# Fitting a helical minibinder to a Fusarium RanBP2-type domain

How can a helix grip a surface that mixes aromatic rings with charges of both signs? It must cover the rings while placing its own charges among the target's. That is the problem posed by this RanBP2-type domain-containing protein from Fusarium. All structures and binding outcomes here are predicted, and none were measured.

Target: MAEKKPAPTIKVRDNLLYWKCNQTLQDNSTCGSFNEIKFNQCKDCKSRRGVGDDGTDAYGTKIAKLVSVNNTKGEELWQYNTEE

Starting binder: SAANMSLRDLQRLAARLRRRHDRNFERYRRRNPGAADNIETLEFVRFLLDELRRKMDELEAAGGEISAAEARRLLRFYARILLAQRRKMRRIFQ

This is the structural model for those sequences.
């Protein structure tokens, strides 16, 4: 069942509203801050969102993971947990 | 009643709610540093209160009498989502 995930996509679905920053800070803790999807810089640690950060719906449920970032084009690939 | 509150009154209410949550969260995190799932829930609630305040500040910058009515709509929207977190919050802070 875990193998039925859709292919990664640049599409930001309507229900992908927030992202959780999983940046490791200098003290080895994890940032953990949530951010609105339209902002690609974490409001707390100032890191650009990166591979491994989680995408969530309005209720904070993790529905996607950021799996690739193309810094030249600014394109981001999201791996969703389920089909639309 | 909330129906007669100005945009500024609503901003002040949102700020009070945010500060109360922050105090409770800081205390909880200090006493429970390994409670990752609960801390994530408290982070998300903090974020929602921040977003509510930020969106009301944006309405204030846009100006006009409609801003207070729109701020009340935003408060109702975020309150619905915060109420959905309420069962988890009650267990966390009991």
């Amino acid at each position: 069942m875990a193998e039925k995930k859709p292919a990664p996509t640049i599409k930001v679905r309507d229900n992908l509203l927030y992202w959780k920053c999983n940046q490791t800070l200098q003290d080895n803790s994890t940032c953990g801050s949530f951010n609105e999807i339209k902002f690609n810089q974490c409001k707390d640690c100032k890191s650009r969102r990166g591979v491994g950060d989680d995408g969530t719906d309005a209720y904070g449920t993790k529905i996607a993971k950021l799996v690739s970032v193309n810094n030249t084009k600014g394109e981001e690939l999201w791996q969703y947990n389920t089909e639309e | 009643s909330a129906a007669n509150m100005s945009l500024r009154d609503l901003q002040r209410l949102a700020a009070r709610l945010r500060r109360r949550h922050d105090r409770n969260f800081e205390r909880y995190r200090r006493r429970n540093p390994g409670a990752a799932d609960n801390i994530e829930t408290l982070e998300f609630v903090r974020f929602l209160l921040d977003e509510l305040r930020r969106k009301m500040d944006e309405l204030e910058a846009a100006g006009g009498e409609i801003s207070a009515a729109e701020a009340r709509r935003l408060l109702r929207f975020y309150a619905r989502i915060l109420l959905a977190q309420r069962r988890k919050m009650r267990r966390i802070f009991q």

The binder has 94 residues. From helix 2, its F44 and F47 lie against the target's Y18 and F34, while its E40 pairs with the target's K20 and K62. From helix 3, its I81 and A84 meet the target's loop around Y59.

Each candidate carries substitutions in the binder and is compared with the working design, the best so far.

## L10→I + T41→I + E65→R + R80→E

Q: Is L10→I + T41→I + E65→R + R80→E predicted to be deleterious to binding?

A: No, it is predicted to be advantageous, and this becomes the working design. None of these positions touches the target consistently before or after, so contacts do not explain the gain.

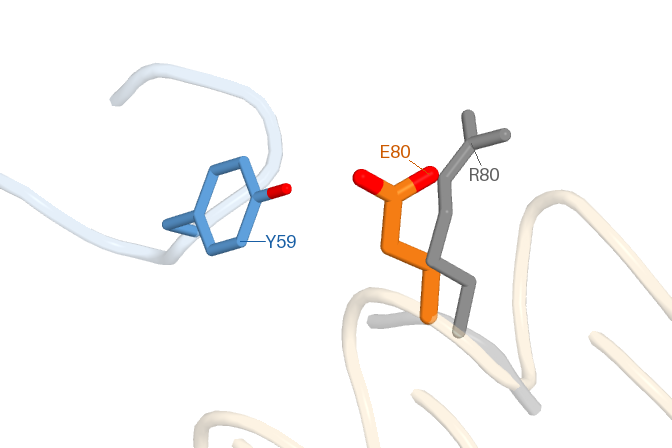
R80→E near the target's Y59, with the old side chain gray, the new one orange and the target blue. These views use one predicted model apiece and draw its polar contacts as dashes; some don't hold up in repeat predictions, and the text doesn't count them.

## E26→R + I41→T + E51→V + Q85→L

Q: How does E26→R + I41→T + E51→V + Q85→L alter predicted recognition of the target?

A: Recognition improves in the model, and all four substitutions carry forward. The binder's E51 sat beside the target's E36, acid against acid. Valine keeps the packing without the charge, which may contribute but cannot be credited alone. The binder's L48 now reaches the target's Y18, position 85 gives up a faint contact with the target's Y59, and positions 26 and 41 stay clear.

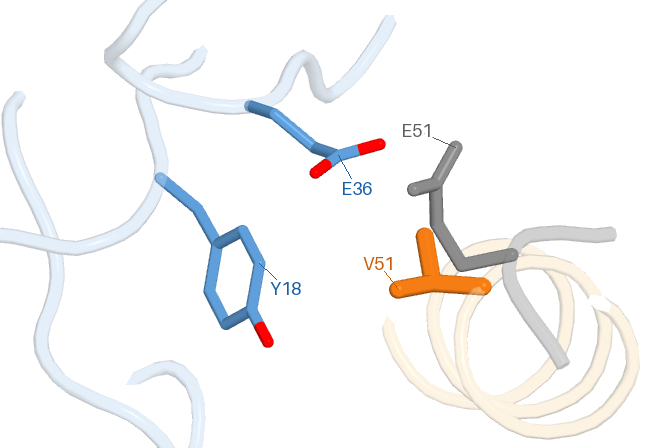
E51→V with the target's Y18 and E36.

## E40→L + F44→L + F47→L + A84→L

Q: If we make E40→L + F44→L + F47→L + A84→L, do we lose predicted affinity?

A: Yes, it falls steeply, and no reliable binding arrangement emerges. Leucine cannot form E40's salt bridges, and it lacks the flat rings that F44 and F47 laid against the target's Y18 and F34. It is also bulkier than A84 beside the target's Y59. Any of these could matter.

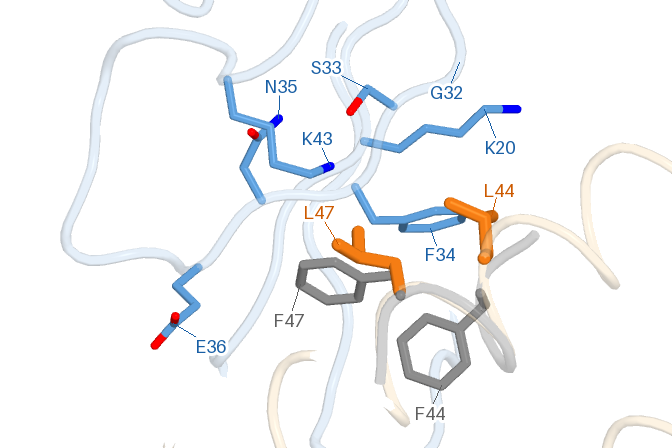
F44→L and F47→L, laid onto the earlier pose, by the target's K20, F34 and E36.

## F44→V + R54→H + A84→Y + K88→Y

Q: Does F44→V + R54→H + A84→Y + K88→Y reduce predicted affinity?

A: Yes, greatly, and the modelled binder docks differently. V44 keeps none of phenylalanine's contacts with the target's Y18, F34, Y59 and G60, and neither new tyrosine engages. Position 54 trades a salt bridge to the target's E36 for packing on Y18, F34 and E36, apparently poor compensation.

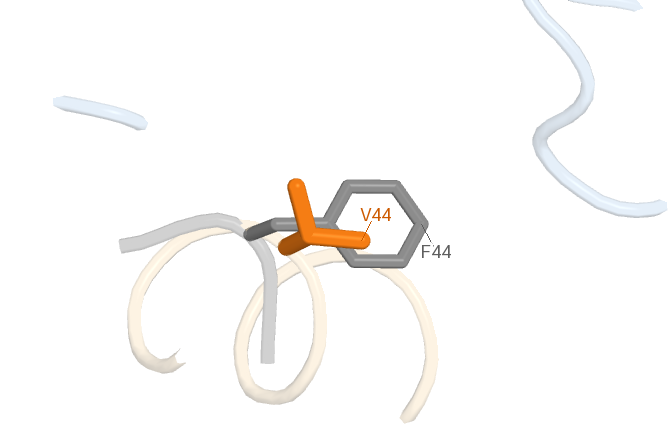
F44→V, with the old binder laid onto the new pose and no target residue close enough to draw.

## E43→D + V51→R + K55→E + A84→R

Q: With E43→D + V51→R + K55→E + A84→R, would the binder be expected to hold on more firmly?

A: No, it is expected to hold far less firmly. Yet R51 gains a hydrogen bond to the target's Y18 and a salt bridge to its E36, and E55 removes a positive charge near its K38. D43 only grazes the target, and R84 still rests on the target's Y59. These contacts leave the decline unexplained.

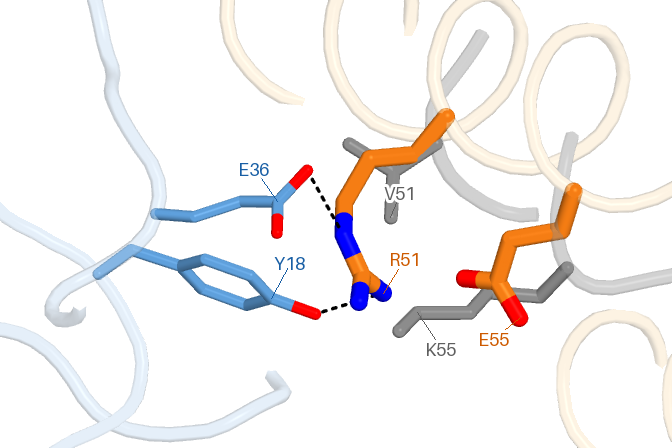
V51→R and K55→E with the target's Y18 and E36.

## A15→R + E43→R + L48→A

Q: Is A15→R + E43→R + L48→A deleterious to predicted binding?

A: No, the prediction improves, and this becomes the working design. The binder's E43 merely brushed the target's F34. Arginine, longer and rich in hydrogen-bond donors, bonds to the target's S33 and C31 backbone and lies against G32, plausibly helping.

Shortening L48 removes its contact with the target's Y18, which the binder's V51 now touches. The binder's K88 also gains a hydrogen bond to the target's Y59 backbone. R15 makes no lasting contact.

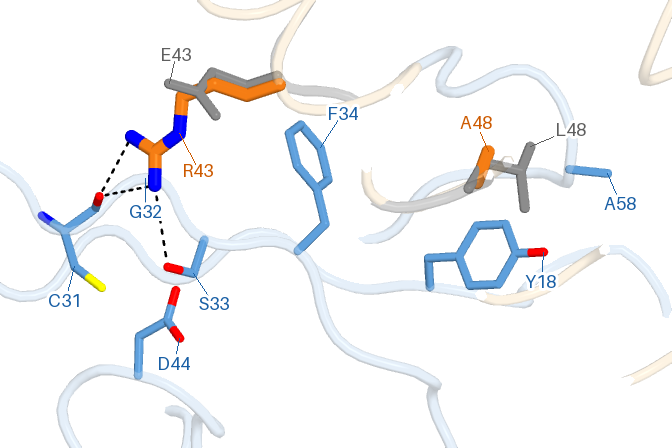
E43→R and L48→A with the target's Y18, C31, G32 and S33.

## R54→K + F77→Y + I81→F + K88→V

Q: How does R54→K + F77→Y + I81→F + K88→V alter recognition in the model?

A: Predicted recognition worsens sharply, and the binder shifts. K54 preserves the salt bridge to the target's E36 and bonds to its Y18, but all three substituted helix 3 positions let go of the target's A58–Y59 loop. The binder's E40 also loses the target's F34 and K62. New salt bridges to the target's D44 apparently cannot make up for this.

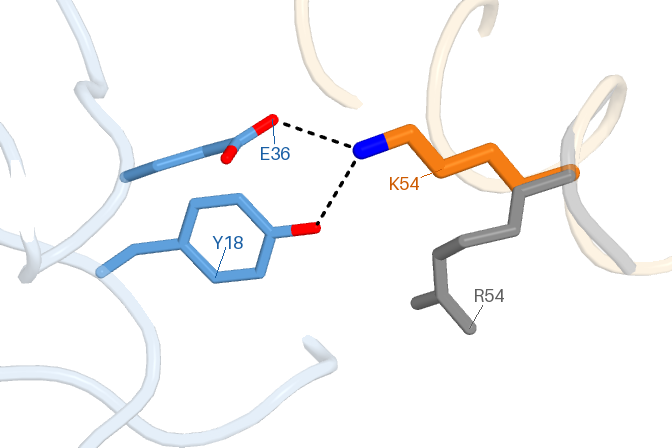
R54→K with the target's Y18 and E36, the old binder laid onto the new pose.

## E40→Q + F44→H + K88→I

Q: If we make E40→Q + F44→H + K88→I, is affinity expected to drop?

A: Yes, predicted affinity drops heavily, with no dependable placement of the binder. Glutamine resembles E40 but lacks the charge that suited the target's lysines. Histidine offers a smaller, more polar ring than F44, and isoleucine's side chain cannot hydrogen-bond to the target's Y59 backbone. Similar shape may not be enough.

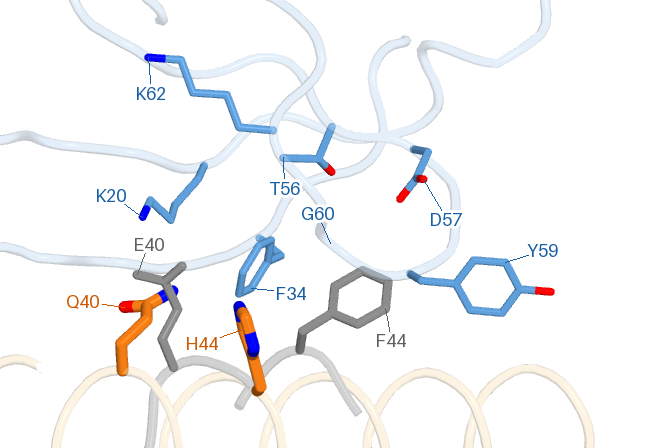
F44→H and E40→Q with the target's K20, F34, Y59 and K62.

## R43→E + A48→M + V51→E + A68→E

Q: Does R43→E + A48→M + V51→E + A68→E reduce the binder's computed affinity?

A: Yes, computed affinity falls. E43 gives up arginine's hydrogen bonds to the target's C31 and S33, a likely cost, and E51 again puts an acid beside the target's E36. M48 adds packing on the target's Y18, while E68 stays out of contact.

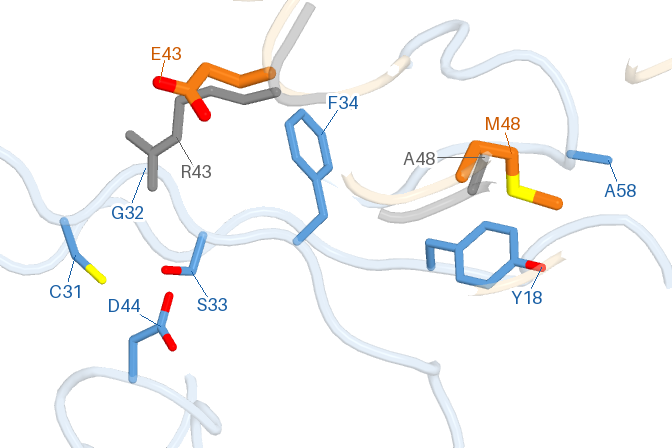
R43→E and A48→M with the target's Y18, C31, S33 and F34.

## A2→P + R43→E + M56→L + D57→A

Q: Would A2→P + R43→E + M56→L + D57→A give a firmer predicted grip?

A: No, the modelled grip is much weaker, and the binder moves. Of these positions, only 43 contacts the target. Its glutamate still touches the target's G32 but loses the hydrogen bonds and approaches the like-charged D44. The binder's E40 and F44 lose packing too. Charge reversal is a reasonable suspect, though indirect effects of the other substitutions remain possible.

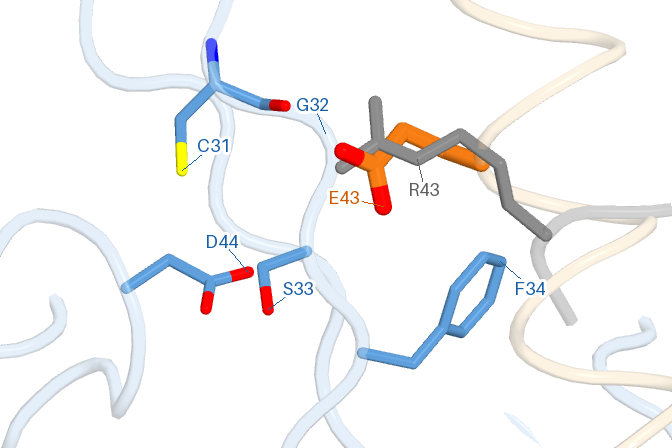
R43→E with the target's C31, G32, S33 and D44.

## E40→D + R43→Q + F47→D + V51→N

Q: Is E40→D + R43→Q + F47→D + V51→N expected to harm binding?

A: Yes, the predicted harm is severe, and no convincing complex forms. D47 puts an acid where a ring covered the target's Y18 and F34, close to its acidic E36. D40 has less reach toward the target's lysines, Q43 lacks arginine's length and charge, and N51 makes a nonpolar contact polar. Their effects cannot be separated.

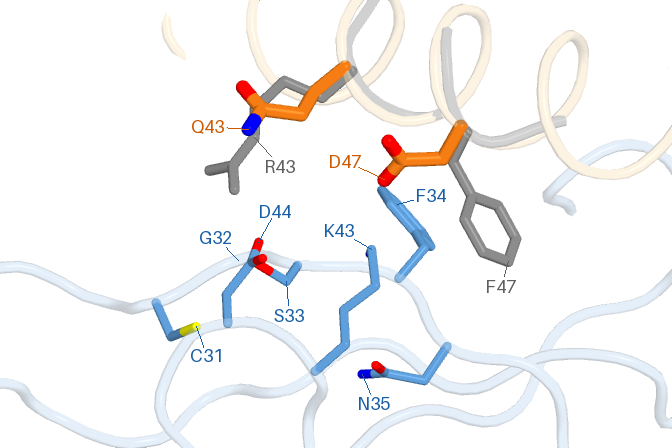
F47→D and R43→Q, laid onto the earlier pose, by the target's C31, S33, F34 and N35.

## R43→A + F47→I + I81→L

Q: How does R43→A + F47→I + I81→L change modelled recognition?

A: It becomes far worse in the prediction. A43 touches the target's F34 but has no side-chain donors for hydrogen bonds. I47 still meets the target's Y18 and F34 but no longer N35 or E36. L81 retains isoleucine's contacts, so suspicion falls mainly on positions 43 and 47.

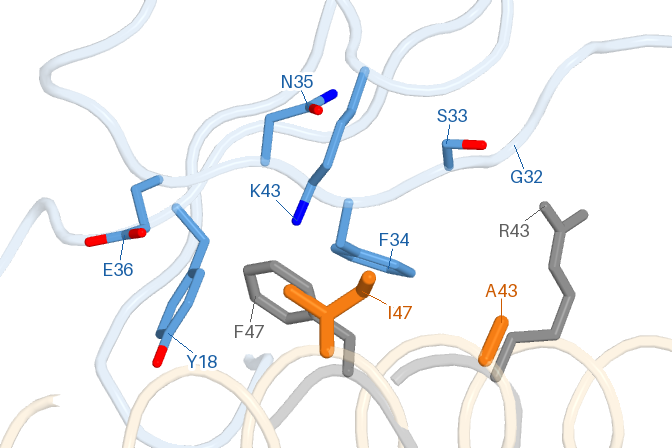
F47→I and R43→A with the target's Y18, S33, F34, N35 and E36.

## F44→I + I81→W + A84→L

Q: If we make F44→I + I81→W + A84→L, do we lose computed affinity?

A: Yes, the computed loss is large, and the binder's placement becomes uncertain. All three original residues touched the target's Y59. Removing the ring at 44 while enlarging 81 and 84 may spoil the fit around it, even though every replacement is hydrophobic.

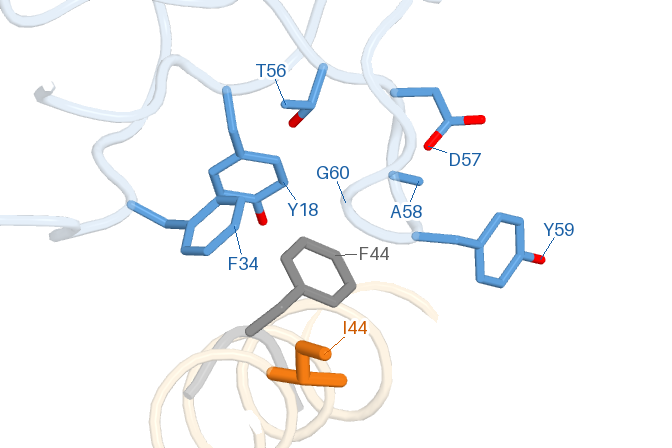
F44→I with the target's Y18, F34, Y59 and G60.

## F47→Y + R54→H + E80→N + I81→K

Q: Does F47→Y + R54→H + E80→N + I81→K lower the expected affinity?

A: Yes, expected affinity is much lower, with no trustworthy docking. Y47 adds a hydroxyl to a packed ring, mostly neutral H54 is a poor salt-bridge partner for the target's E36, and K81 brings charge to a nonpolar contact with the target's A58 and Y59. E80 had only skimmed the target. No single cause is isolated.

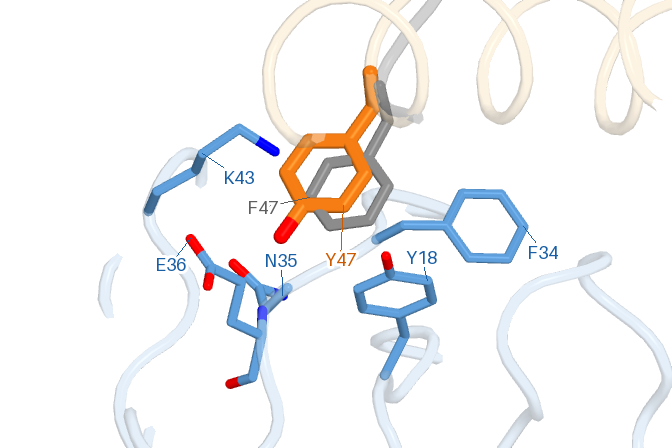
F47→Y, laid onto the earlier pose, with the target's Y18, F34, N35 and E36.

## D37→E + V51→E + E80→R

Q: With D37→E + V51→E + E80→R, would the modelled binder hold on more firmly?

A: No, it is predicted to hold about as firmly as before, so the working design stays. E51 sits beside the target's E36, and the binder's K88 loses its backbone hydrogen bond. E37 makes no stable contact, and position 80 grazes the target's Y59 with either charge. The acid pairing therefore seems tolerable, which cautions against crediting the earlier gain to valine.

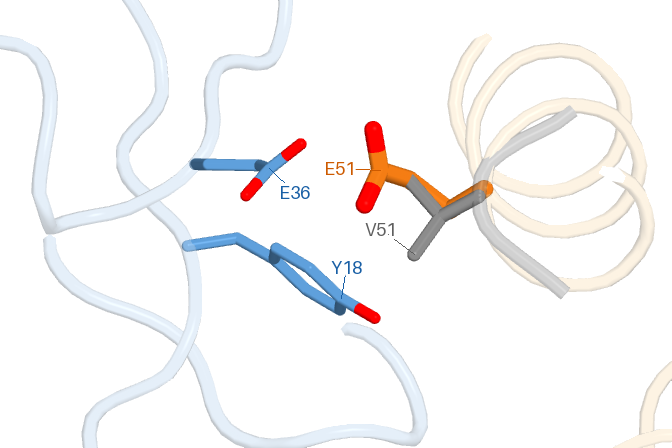
V51→E with the target's Y18 and E36.

## R16→E + R43→E + A48→R + Y78→R

Q: Is R16→E + R43→E + A48→R + Y78→R deleterious in the prediction?

A: Yes, predicted binding suffers greatly. R48 gains hydrogen bonds to the target's Y18 and A58 backbone, but the binder's V51 leaves Y18 and its E43 disengages. Positions 16 and 78 remain out of contact. Losing R43 again seems a likely contributor.

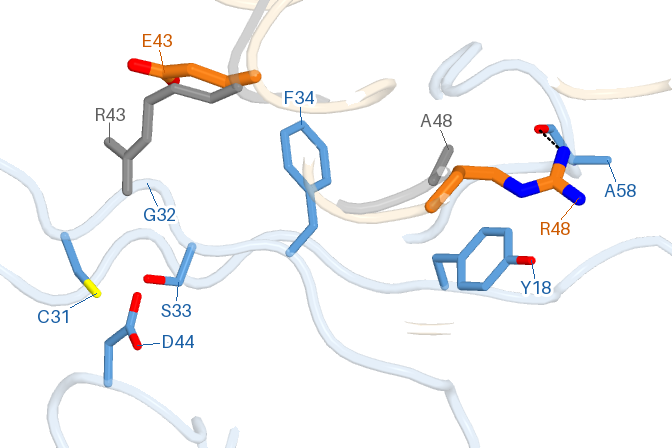
R43→E and A48→R with the target's Y18, C31, S33 and A58.

## What the target wants

The best design is the candidate made by A15→R + E43→R + L48→A, which inherits the first two sets of substitutions, with position 41 back at threonine. Its interface is confidently modelled, and its predicted binding is far better than the start's.

Final binder: SAANMSLRDIQRLARRLRRRHDRNFRRYRRRNPGAADNIETLRFVRFALDVLRRKMDELEAAGGRISAAEARRLLRFYAEILLALRRKMRRIFQ

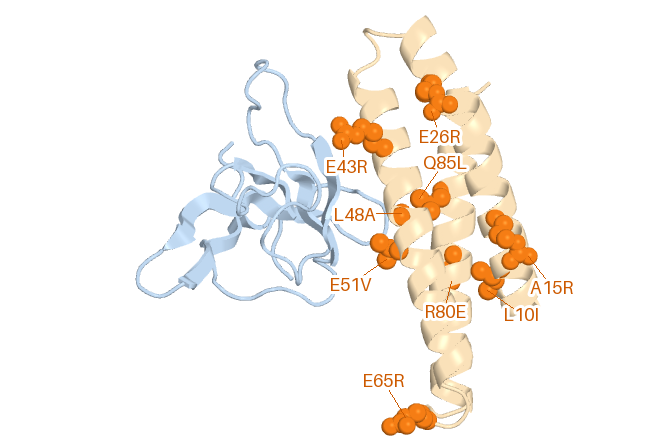
The final complex, with the target pale blue, the binder pale orange and side chains that differ from the start as orange spheres.

Substitutions always came in groups, so individual preferences are inferences. On binder helix 2, the predictions favor phenylalanines at 44 and 47, covering the target's Y18 and F34. Around them they favor glutamate at 40 for the target's K20 and K62, arginine at 43 for its C31–S33 stretch, and arginine at 54 for its E36. Valine suits position 51, although glutamate can be tolerated.

On helix 3, they favor a medium aliphatic residue at 81 and a small one at 84 against the target's Y59, with lysine at 88 able to reach that residue's backbone.

They disfavor replacing either phenylalanine, neutralizing or shortening E40, putting an acid at 43, and adding bulk or charge at 81 and 84. New hydrogen bonds elsewhere do not appear to repay the loss of this arrangement.